User: What surface does this nanobody cover on its target, an NlpC/P60 domain-containing protein from Priestia koreensis?

Target: MSTETLKNLGSPVPVSDMQPGDLVFFDTYKKDGHVGIYAGNGKFLECQGKTGVYIADMSKGYFQRKFNGRVRRI

Starting nanobody: EVQLVESGGGLVQAGGSLGLSCSASGLNFRFNILGWYRQAPGKQREFVARIEYDGTTNYADTVKGRFTISRDNAKNTVYLQMNSLKPEDTAVYYCSSRFGRALHYWGQGTLVTVSS

Co-folded model of the target and the binder:
Amino acid sequence: MSTETLKNLGSPVPVSDMQPGDLVFFDTYKKDGHVGIYAGNGKFLECQGKTGVYIADMSKGYFQRKFNGRVRRI
Amino acid sequence: EVQLVESGGGLVQAGGSLGLSCSASGLNFRFNILGWYRQAPGKQREFVARIEYDGTTNYADTVKGRFTISRDNAKNTVYLQMNSLKPEDTAVYYCSSRFGRALHYWGQGTLVTVSS
């Protein structure tokens, strides 16, 4: 669904305990404006518009700066 | 492109004090667990101190009461204040940063020598 629905789904998880499958949230153009699925080793899966699922890095760079510490486990 | 750089190591007499710092480039400490480890000649690297991103600290029993770990996220820096130093504290001290459960980054180390 939308990022607004997803941000309260499941249970909160500390960043130190996050594991593959957890939802991770980023403050892009708005708070919690971008969500992905943690894939381990600082990587996460995201959907790009029309088709693909892409792997991005949240341990450094752009998505590290945008990561807001919200992690949800379903 | 991630680099952690320790500084502040040197020669100090037993009973003295020394402050170590570690700064990062290419990575922000904000949500990372930060730590200090040490390795004496001929020995395995051992845990010294750890600080969570919420400020919770843990220490090895051999350094409790003498060493204090702290962090300054605005300066992207972790510190180790070492007091009441003993010759057995002589080692190369390494800072570390952990993201999530298992993604670790390490510094190159800084030598601390405590003379009697």

Model: It covers a largely loop-built patch where the target's Val15, Met18, Met58 and Phe67 offer hydrophobic surface, bordered by polar residues such as Asp17 and Gln64. All structures and outcomes here are computed predictions, not assay results.

Numbering is sequential along each chain, without an antibody scheme. Swapped residues belong to the binder, and their contact partners to the target. Each variant is compared with the working design, the best so far, and replaces it only by doing better.

User: Take arginine 30 to tyrosine, tyrosine 53 to glycine, phenylalanine 99 to tryptophan and arginine 101 to glutamine. Arg30 grazes the target, Tyr53 hydrogen-bonds to Val15's backbone, Phe99 packs against Met18, Met58 and Phe67, and Arg101 salt-bridges Asp17. Does this improve, impair or maintain binding?

Model: It likely impairs it greatly. No reliable pose emerges, and with several contacts disturbed together, no single swap can be blamed.

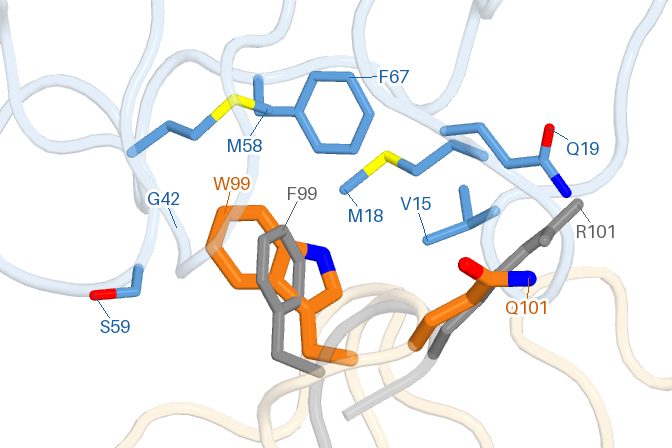
Phenylalanine 99 to tryptophan and arginine 101 to glutamine near target Met18, Gln19 and Phe67, with old side chains gray, new ones orange and target residues blue. Dashes in these pictures mark polar contacts in a single prediction; only those that persist from model to model count as bonds in the text.

User: Do arginine 30 to leucine, phenylalanine 99 to tyrosine and tyrosine 105 to asparagine destabilize the association? Tyr105, in CDR3, hydrogen-bonds to Ser59.

Model: Yes, it is predicted to be far less stable, and placement is uncertain. A hydroxyl at 99 may suit its hydrophobic surroundings poorly.

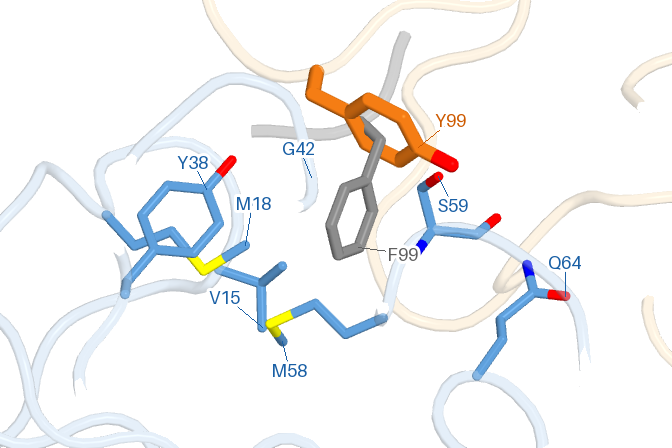
Phenylalanine 99 to tyrosine, overlaid on the earlier pose, near target Met18 and Met58.

User: Should affinity rise with glutamate 52 to methionine, tyrosine 53 to proline, phenylalanine 99 to tyrosine and tyrosine 105 to phenylalanine? Glu52, in CDR2, only brushes Ser16.

Model: No, a large decrease is expected, with no dependable pose. Positions 53 and 105 both lose hydrogen-bonding hydroxyls, which may contribute.

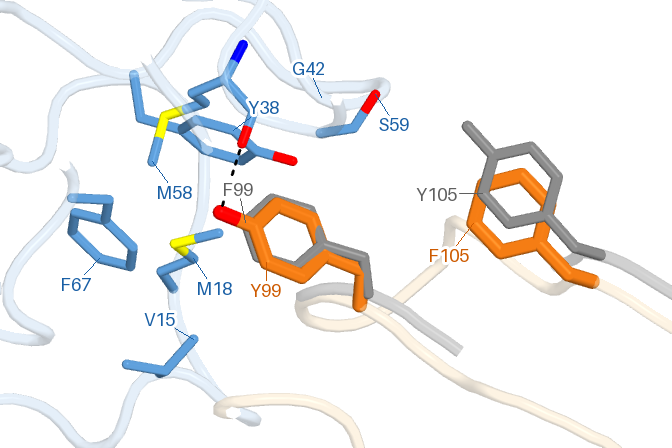
Phenylalanine 99 to tyrosine and tyrosine 105 to phenylalanine near target Met58, Ser59 and Phe67.

User: Is phenylalanine 99 to leucine favorable alone? This CDR3 ring touches Met18, Gly42, Met58, Ser59 and Phe67.

Model: No, it is predicted to be strongly unfavorable. The binder finds no convincing position. Leucine is hydrophobic too, so the ring's size and flat shape probably matter.

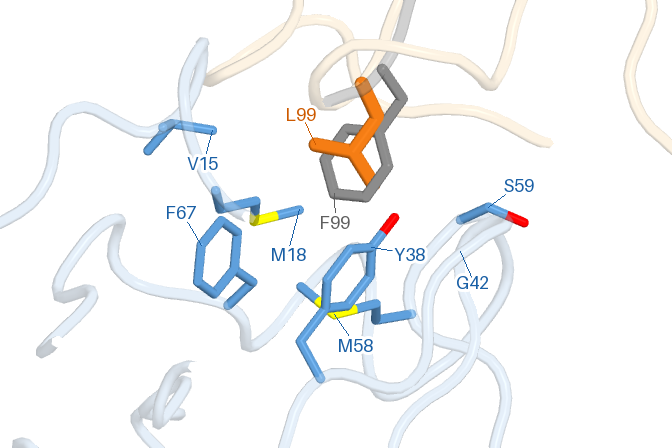
Phenylalanine 99 to leucine among target Met18, Met58 and Phe67.

User: Do arginine 30 to asparagine, phenylalanine 31 to lysine, isoleucine 33 to glutamine and tyrosine 53 to serine tighten or loosen the complex? In CDR1, Phe31 lies against Val15 and Phe67 through Gly69, and Ile33 against Ser16.

Model: They loosen the modelled complex, leaving its geometry unresolved. Replacing so much nonpolar surface with polar groups plausibly costs packing.

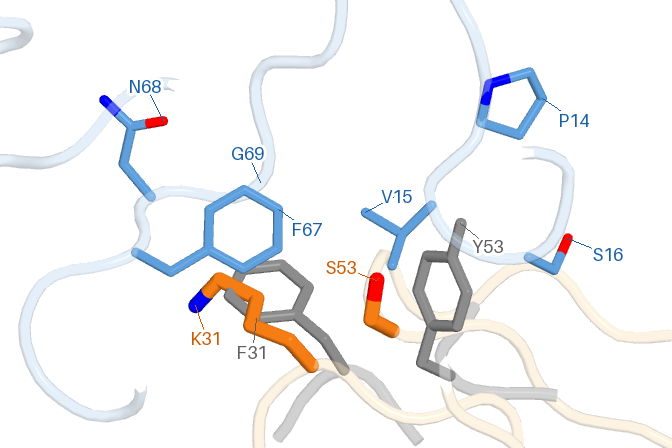
Phenylalanine 31 to lysine and tyrosine 53 to serine near target Val15 and Phe67.

User: How does binding fare with phenylalanine 31 to tyrosine, alanine 102 to aspartate, leucine 103 to phenylalanine and tyrosine 105 to histidine? In CDR3, Ala102 has no steady partner, and Leu103 skims Asn41, Gly42 and Ser59.

Model: It likely improves, and this becomes the working design. Tyr31 keeps the ring's packing and adds hydrogen bonds to the Asn68 and Gly69 backbone. Asp102 hydrogen-bonds to Tyr38 and Asn41's backbone, while Phe103 rests firmly where leucine only skimmed. His105 makes no steady contact. The new bonds and packing seem to outweigh that loss, though no swap can take individual credit.

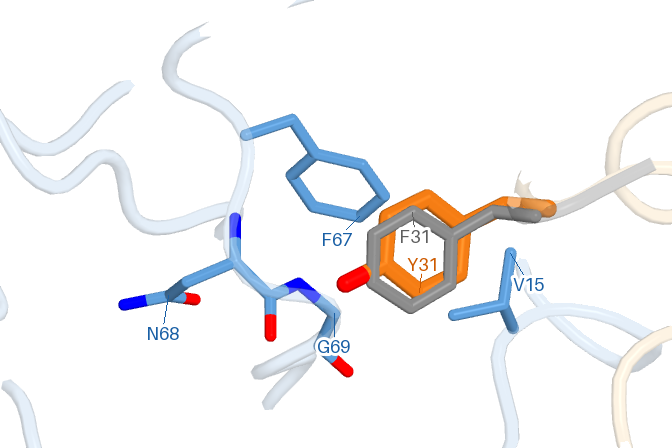
Phenylalanine 31 to tyrosine beside target Val15, Phe67, Asn68 and Gly69.

User: Is the association less stable with arginine 30 to aspartate, tyrosine 31 to phenylalanine, glycine 100 to asparagine and phenylalanine 103 to leucine? Gly100, in CDR3, lightly touches Val15, Ser16 and Met18.

Model: Yes, much less stable by prediction, with no trustworthy pose. Reverting 31 and 103 may surrender their recent gains, but the other swaps could also hurt.

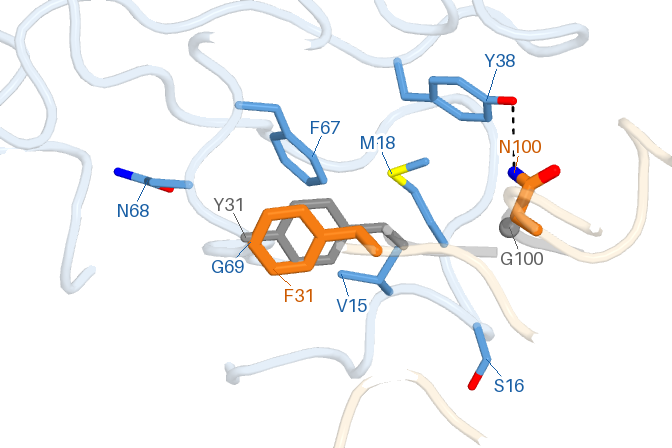
Tyrosine 31 to phenylalanine and glycine 100 to asparagine near target Val15, Met18 and Asn68.

User: Would leucine 27 to isoleucine, tyrosine 31 to serine and glycine 100 to leucine increase affinity? Leu27, in CDR1, grazes Ser59 and Lys60.

Model: No, a steep drop is expected, and docking is uncertain. Serine keeps a hydroxyl but presumably cannot replace the ring's packing or reach.

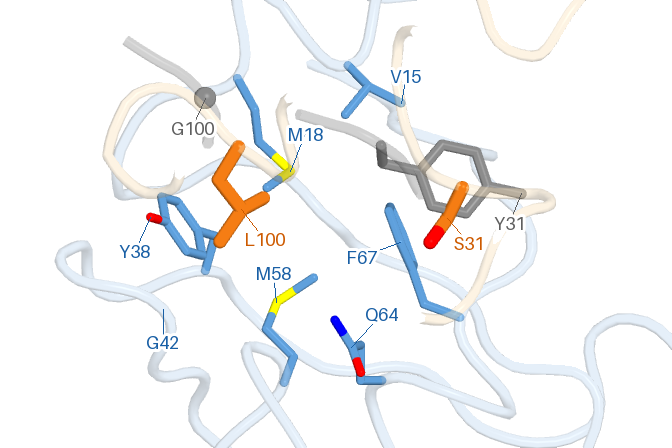
Tyrosine 31 to serine and glycine 100 to leucine near target Val15, Met18 and Phe67.

User: Is phenylalanine 99 to valine favorable? The ring currently contacts Met18, Gly42, Met58 and Phe67.

Model: No, it is computed to be highly unfavorable. Valine just brushes Met18 and misses the rest, apparently too short to fill the site.

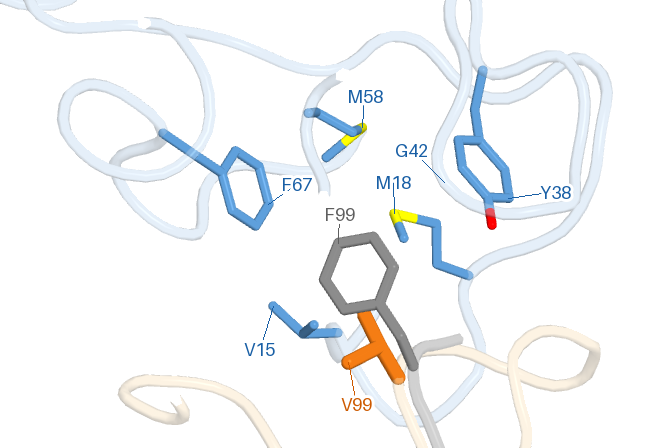
Phenylalanine 99 to valine among target Met18, Gly42, Met58 and Phe67.

User: Does arginine 101 to lysine tighten or loosen things? This CDR3 arginine salt-bridges Asp17 and hydrogen-bonds to Gln19 and Met18's backbone, but sits near the like-charged Arg73.

Model: Neither; modelled binding is about the same, so arginine stays. Lysine keeps the Asp17 packing and the backbone bond to Met18, but loses the salt bridge and Gln19 bond. Either those contribute little, or less repulsion from Arg73 offsets their loss.

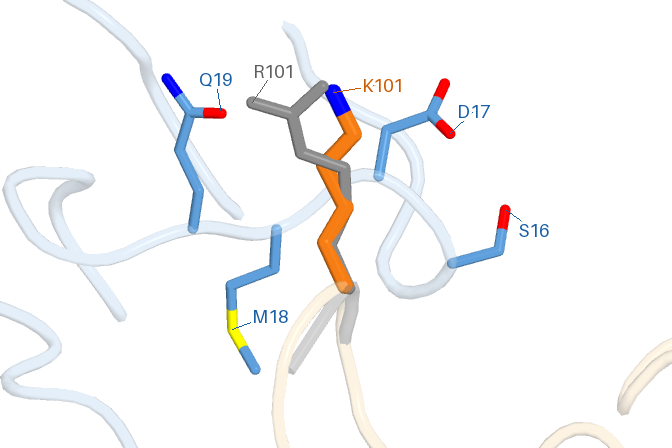
Arginine 101 to lysine beside target Asp17, Met18 and Gln19.

User: What happens to binding with glycine 26 to leucine, tyrosine 31 to threonine and isoleucine 33 to phenylalanine? Gly26, in CDR1, only grazes Lys60.

Model: It is likely much impaired, with no settled pose. Losing the ring at 31 is one possible cause, and added bulk elsewhere another.

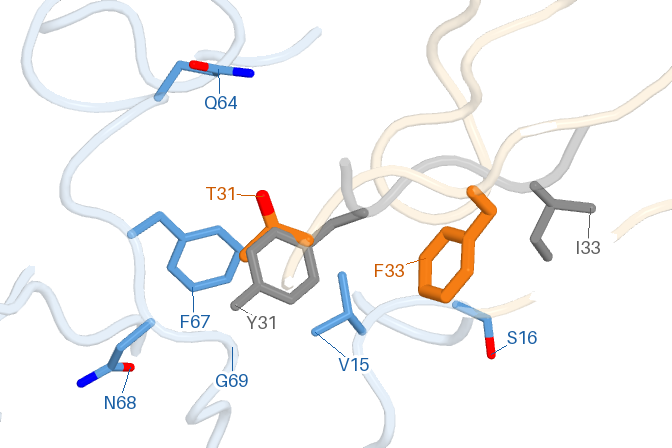
Tyrosine 31 to threonine and isoleucine 33 to phenylalanine near target Ser16 and Phe67.

User: Does tyrosine 31 to lysine alone destabilize the association? Tyr31 both packs and hydrogen-bonds along the loop from Phe67 to Gly69.

Model: Yes, severely in the prediction, which cannot place the binder reliably. A flexible, charged chain seems a poor substitute for a ring against Val15 and Phe67.

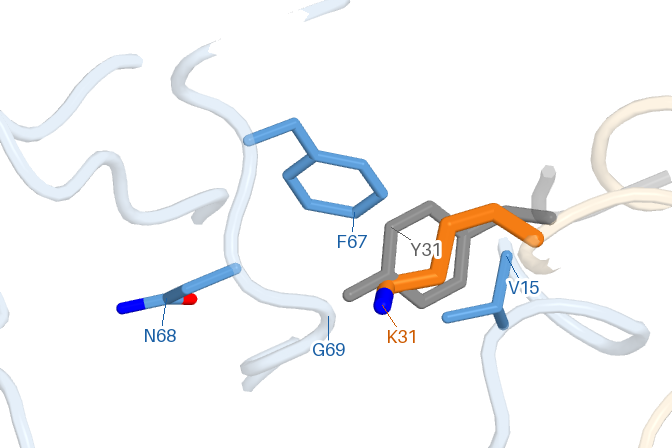
Tyrosine 31 to lysine near target Val15, Phe67 and Asn68.

User: Would tyrosine 31 to isoleucine, facing those same residues, raise affinity?

Model: No, a large fall is expected, again without a clear pose. Hydrophobicity alone appears insufficient, as branched isoleucine offers neither a flat face nor a hydroxyl.

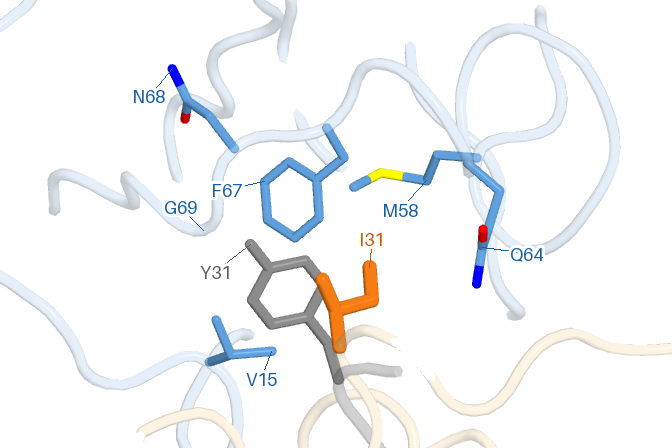
Tyrosine 31 to isoleucine near target Val15, Phe67 and Gly69.

User: Are glycine 26 to tyrosine, arginine 101 to glutamine and aspartate 102 to histidine favorable? Arg101 pairs with Asp17, and Asp102 bonds to Tyr38 and Asn41.

Model: No, they are predicted to be very unfavorable, and the arrangement is uncertain. Disrupting Asp102's hydrogen bonds could explain it, but none of these swaps is isolated.

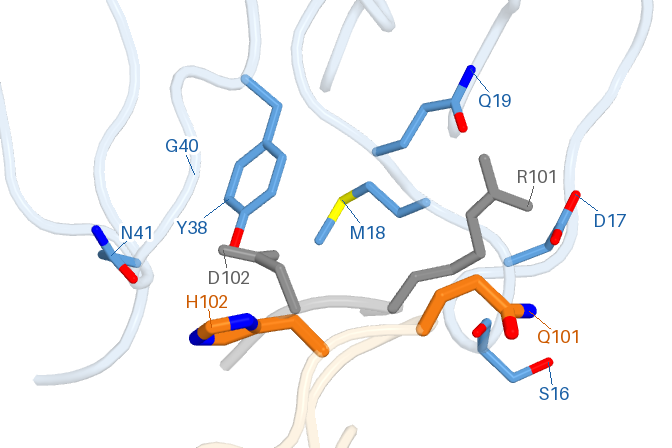
Arginine 101 to glutamine and aspartate 102 to histidine, overlaid on the earlier pose, near target Asp17, Tyr38 and Asn41.

User: Does asparagine 28 to serine tighten or loosen the complex? Asn28, in CDR1, packs against and hydrogen-bonds to Gln64.

Model: It tightens the modelled complex and is carried forward. Ser28 keeps both interactions and adds a backbone-to-backbone hydrogen bond with Ser59, while the binder's Phe99 gains contact with Val15 and Tyr38. The smaller side chain may let the binder settle closer.

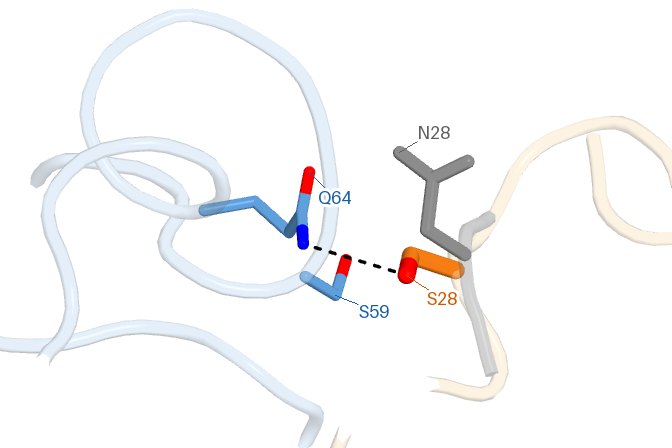
Asparagine 28 to serine beside target Ser59 and Gln64.

User: Estimate the effect of isoleucine 33 to methionine, aspartate 54 to arginine and glycine 100 to alanine. Ile33 packs against Ser16, Asp54 in CDR2 has no steady partner, and Gly100 makes only glancing contact.

Model: Binding likely improves, and all three enter the working design. Met33 lets go of Ser16, Arg54 just reaches Pro14, and Ala100 packs against Met18 and Tyr38. The binder's Ser28 loses its Ser59 bond. Alanine's methyl filling a small gap is a plausible explanation, though unconfirmed on its own.

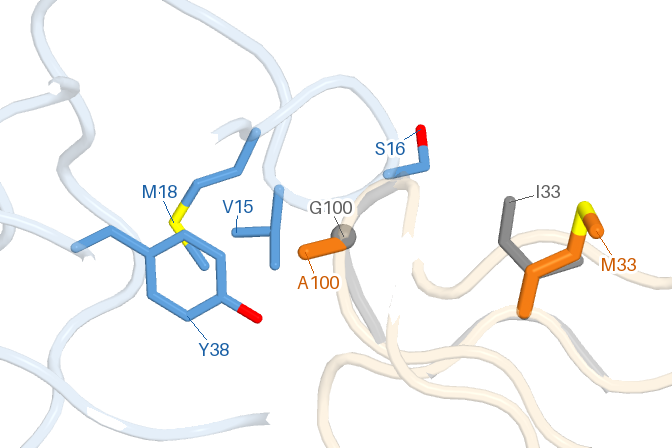
Glycine 100 to alanine and isoleucine 33 to methionine near target Ser16, Met18 and Tyr38.

User: Do glycine 26 to methionine, phenylalanine 99 to tyrosine and phenylalanine 103 to valine reduce stability? Gly26 grazes Lys60, Phe99 sits in the hydrophobic cluster, and Phe103 covers Asn41, Gly42 and Ser59.

Model: Yes, predicted stability falls sharply. Met26 has no steady contact. Tyr99 hydrogen-bonds to Met58's backbone but packs only against Met18 and Met58, and Val103 retains just Asn41. The binder's Tyr53 also loses its Val15 bond. The new hydrogen bond apparently cannot repay these losses.

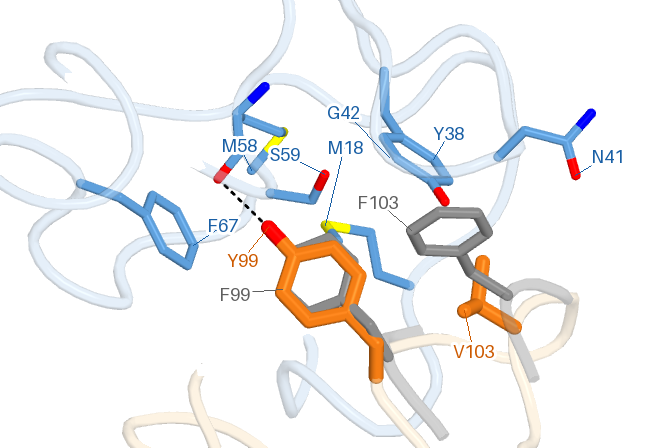
Phenylalanine 99 to tyrosine and phenylalanine 103 to valine near target Met18, Asn41 and Met58.

User: Is higher affinity expected from tyrosine 31 to phenylalanine, phenylalanine 99 to tryptophan, aspartate 102 to arginine and phenylalanine 103 to tyrosine? Tyr31 bonds to Asn68, Asp102 bonds to Tyr38 and Asn41, and both phenylalanines supply packing.

Model: No, much lower affinity is expected, with no credible pose. Tryptophan may crowd its site, and arginine cannot accept hydrogen bonds as aspartate does.

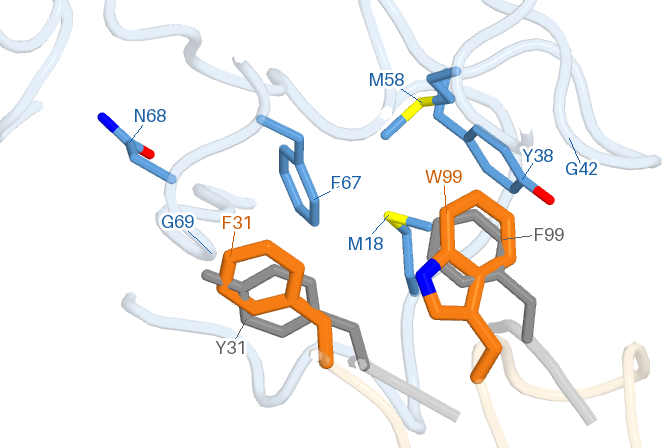
Phenylalanine 99 to tryptophan and tyrosine 31 to phenylalanine near target Met18, Phe67 and Asn68.

User: Are phenylalanine 29 to leucine, tyrosine 31 to phenylalanine, alanine 100 to asparagine and phenylalanine 103 to isoleucine favorable? Phe29, in CDR1, has no steady target contact, while Ala100 rests against Met18 and Tyr38.

Model: No, the prediction is strongly unfavorable. Leu29 stays out of contact, and Ile103 keeps the ring's partners. Phe31 still packs but loses the Asn68 bond, and Asn100 trades packing for a hydrogen bond to Tyr38. The binder's Tyr53 also loses its Val15 bond. These losses may add up, though Leu29 could also reshape its loop.

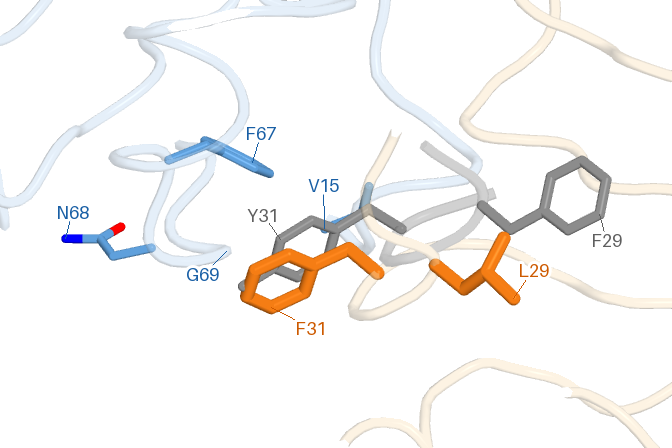
Tyrosine 31 to phenylalanine and phenylalanine 29 to leucine near target Val15, Phe67 and Asn68.

User: Which design comes out best overall?

Model: The working design with Ser28, Tyr31, Met33, Arg54, Ala100, Asp102, Phe103 and His105. It is predicted to bind far better than the start, though its modelled interface is only moderately certain.

Final nanobody: EVQLVESGGGLVQAGGSLGLSCSASGLSFRYNMLGWYRQAPGKQREFVARIEYRGTTNYADTVKGRFTISRDNAKNTVYLQMNSLKPEDTAVYYCSSRFARDFHHWGQGTLVTVSS

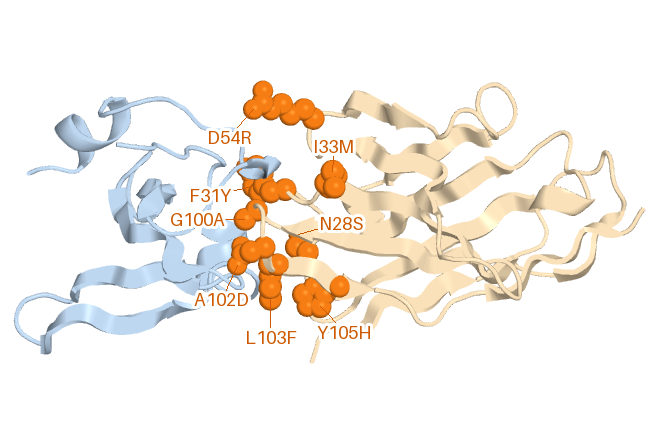
The final complex, with the target pale blue, the binder pale orange and side chains that differ from the start as orange spheres.

User: So what does this target want from a binder?

Model: The predictions favor two aromatic anchors: phenylalanine at binder position 99, among the target's Val15, Met18, Tyr38, Met58 and Phe67, and tyrosine at 31, packing against Val15 and Phe67 and bonding to Asn68's backbone. Serine is preferred to asparagine at 28, beside Gln64. At 101, arginine and lysine serve about equally against Asp17.

With less certainty, since they changed only in combination, the predictions favor alanine at binder position 100 against Met18 and Tyr38, aspartate at 102 bonding to Tyr38 and Asn41, phenylalanine at 103 over Asn41, Gly42 and Ser59, and keeping tyrosine at 53 against Val15.

Above all, they argue against leucine or valine at 99 and lysine or isoleucine at 31. Tyrosine and tryptophan at 99 also look risky, appearing only in much poorer variants, though always alongside other swaps.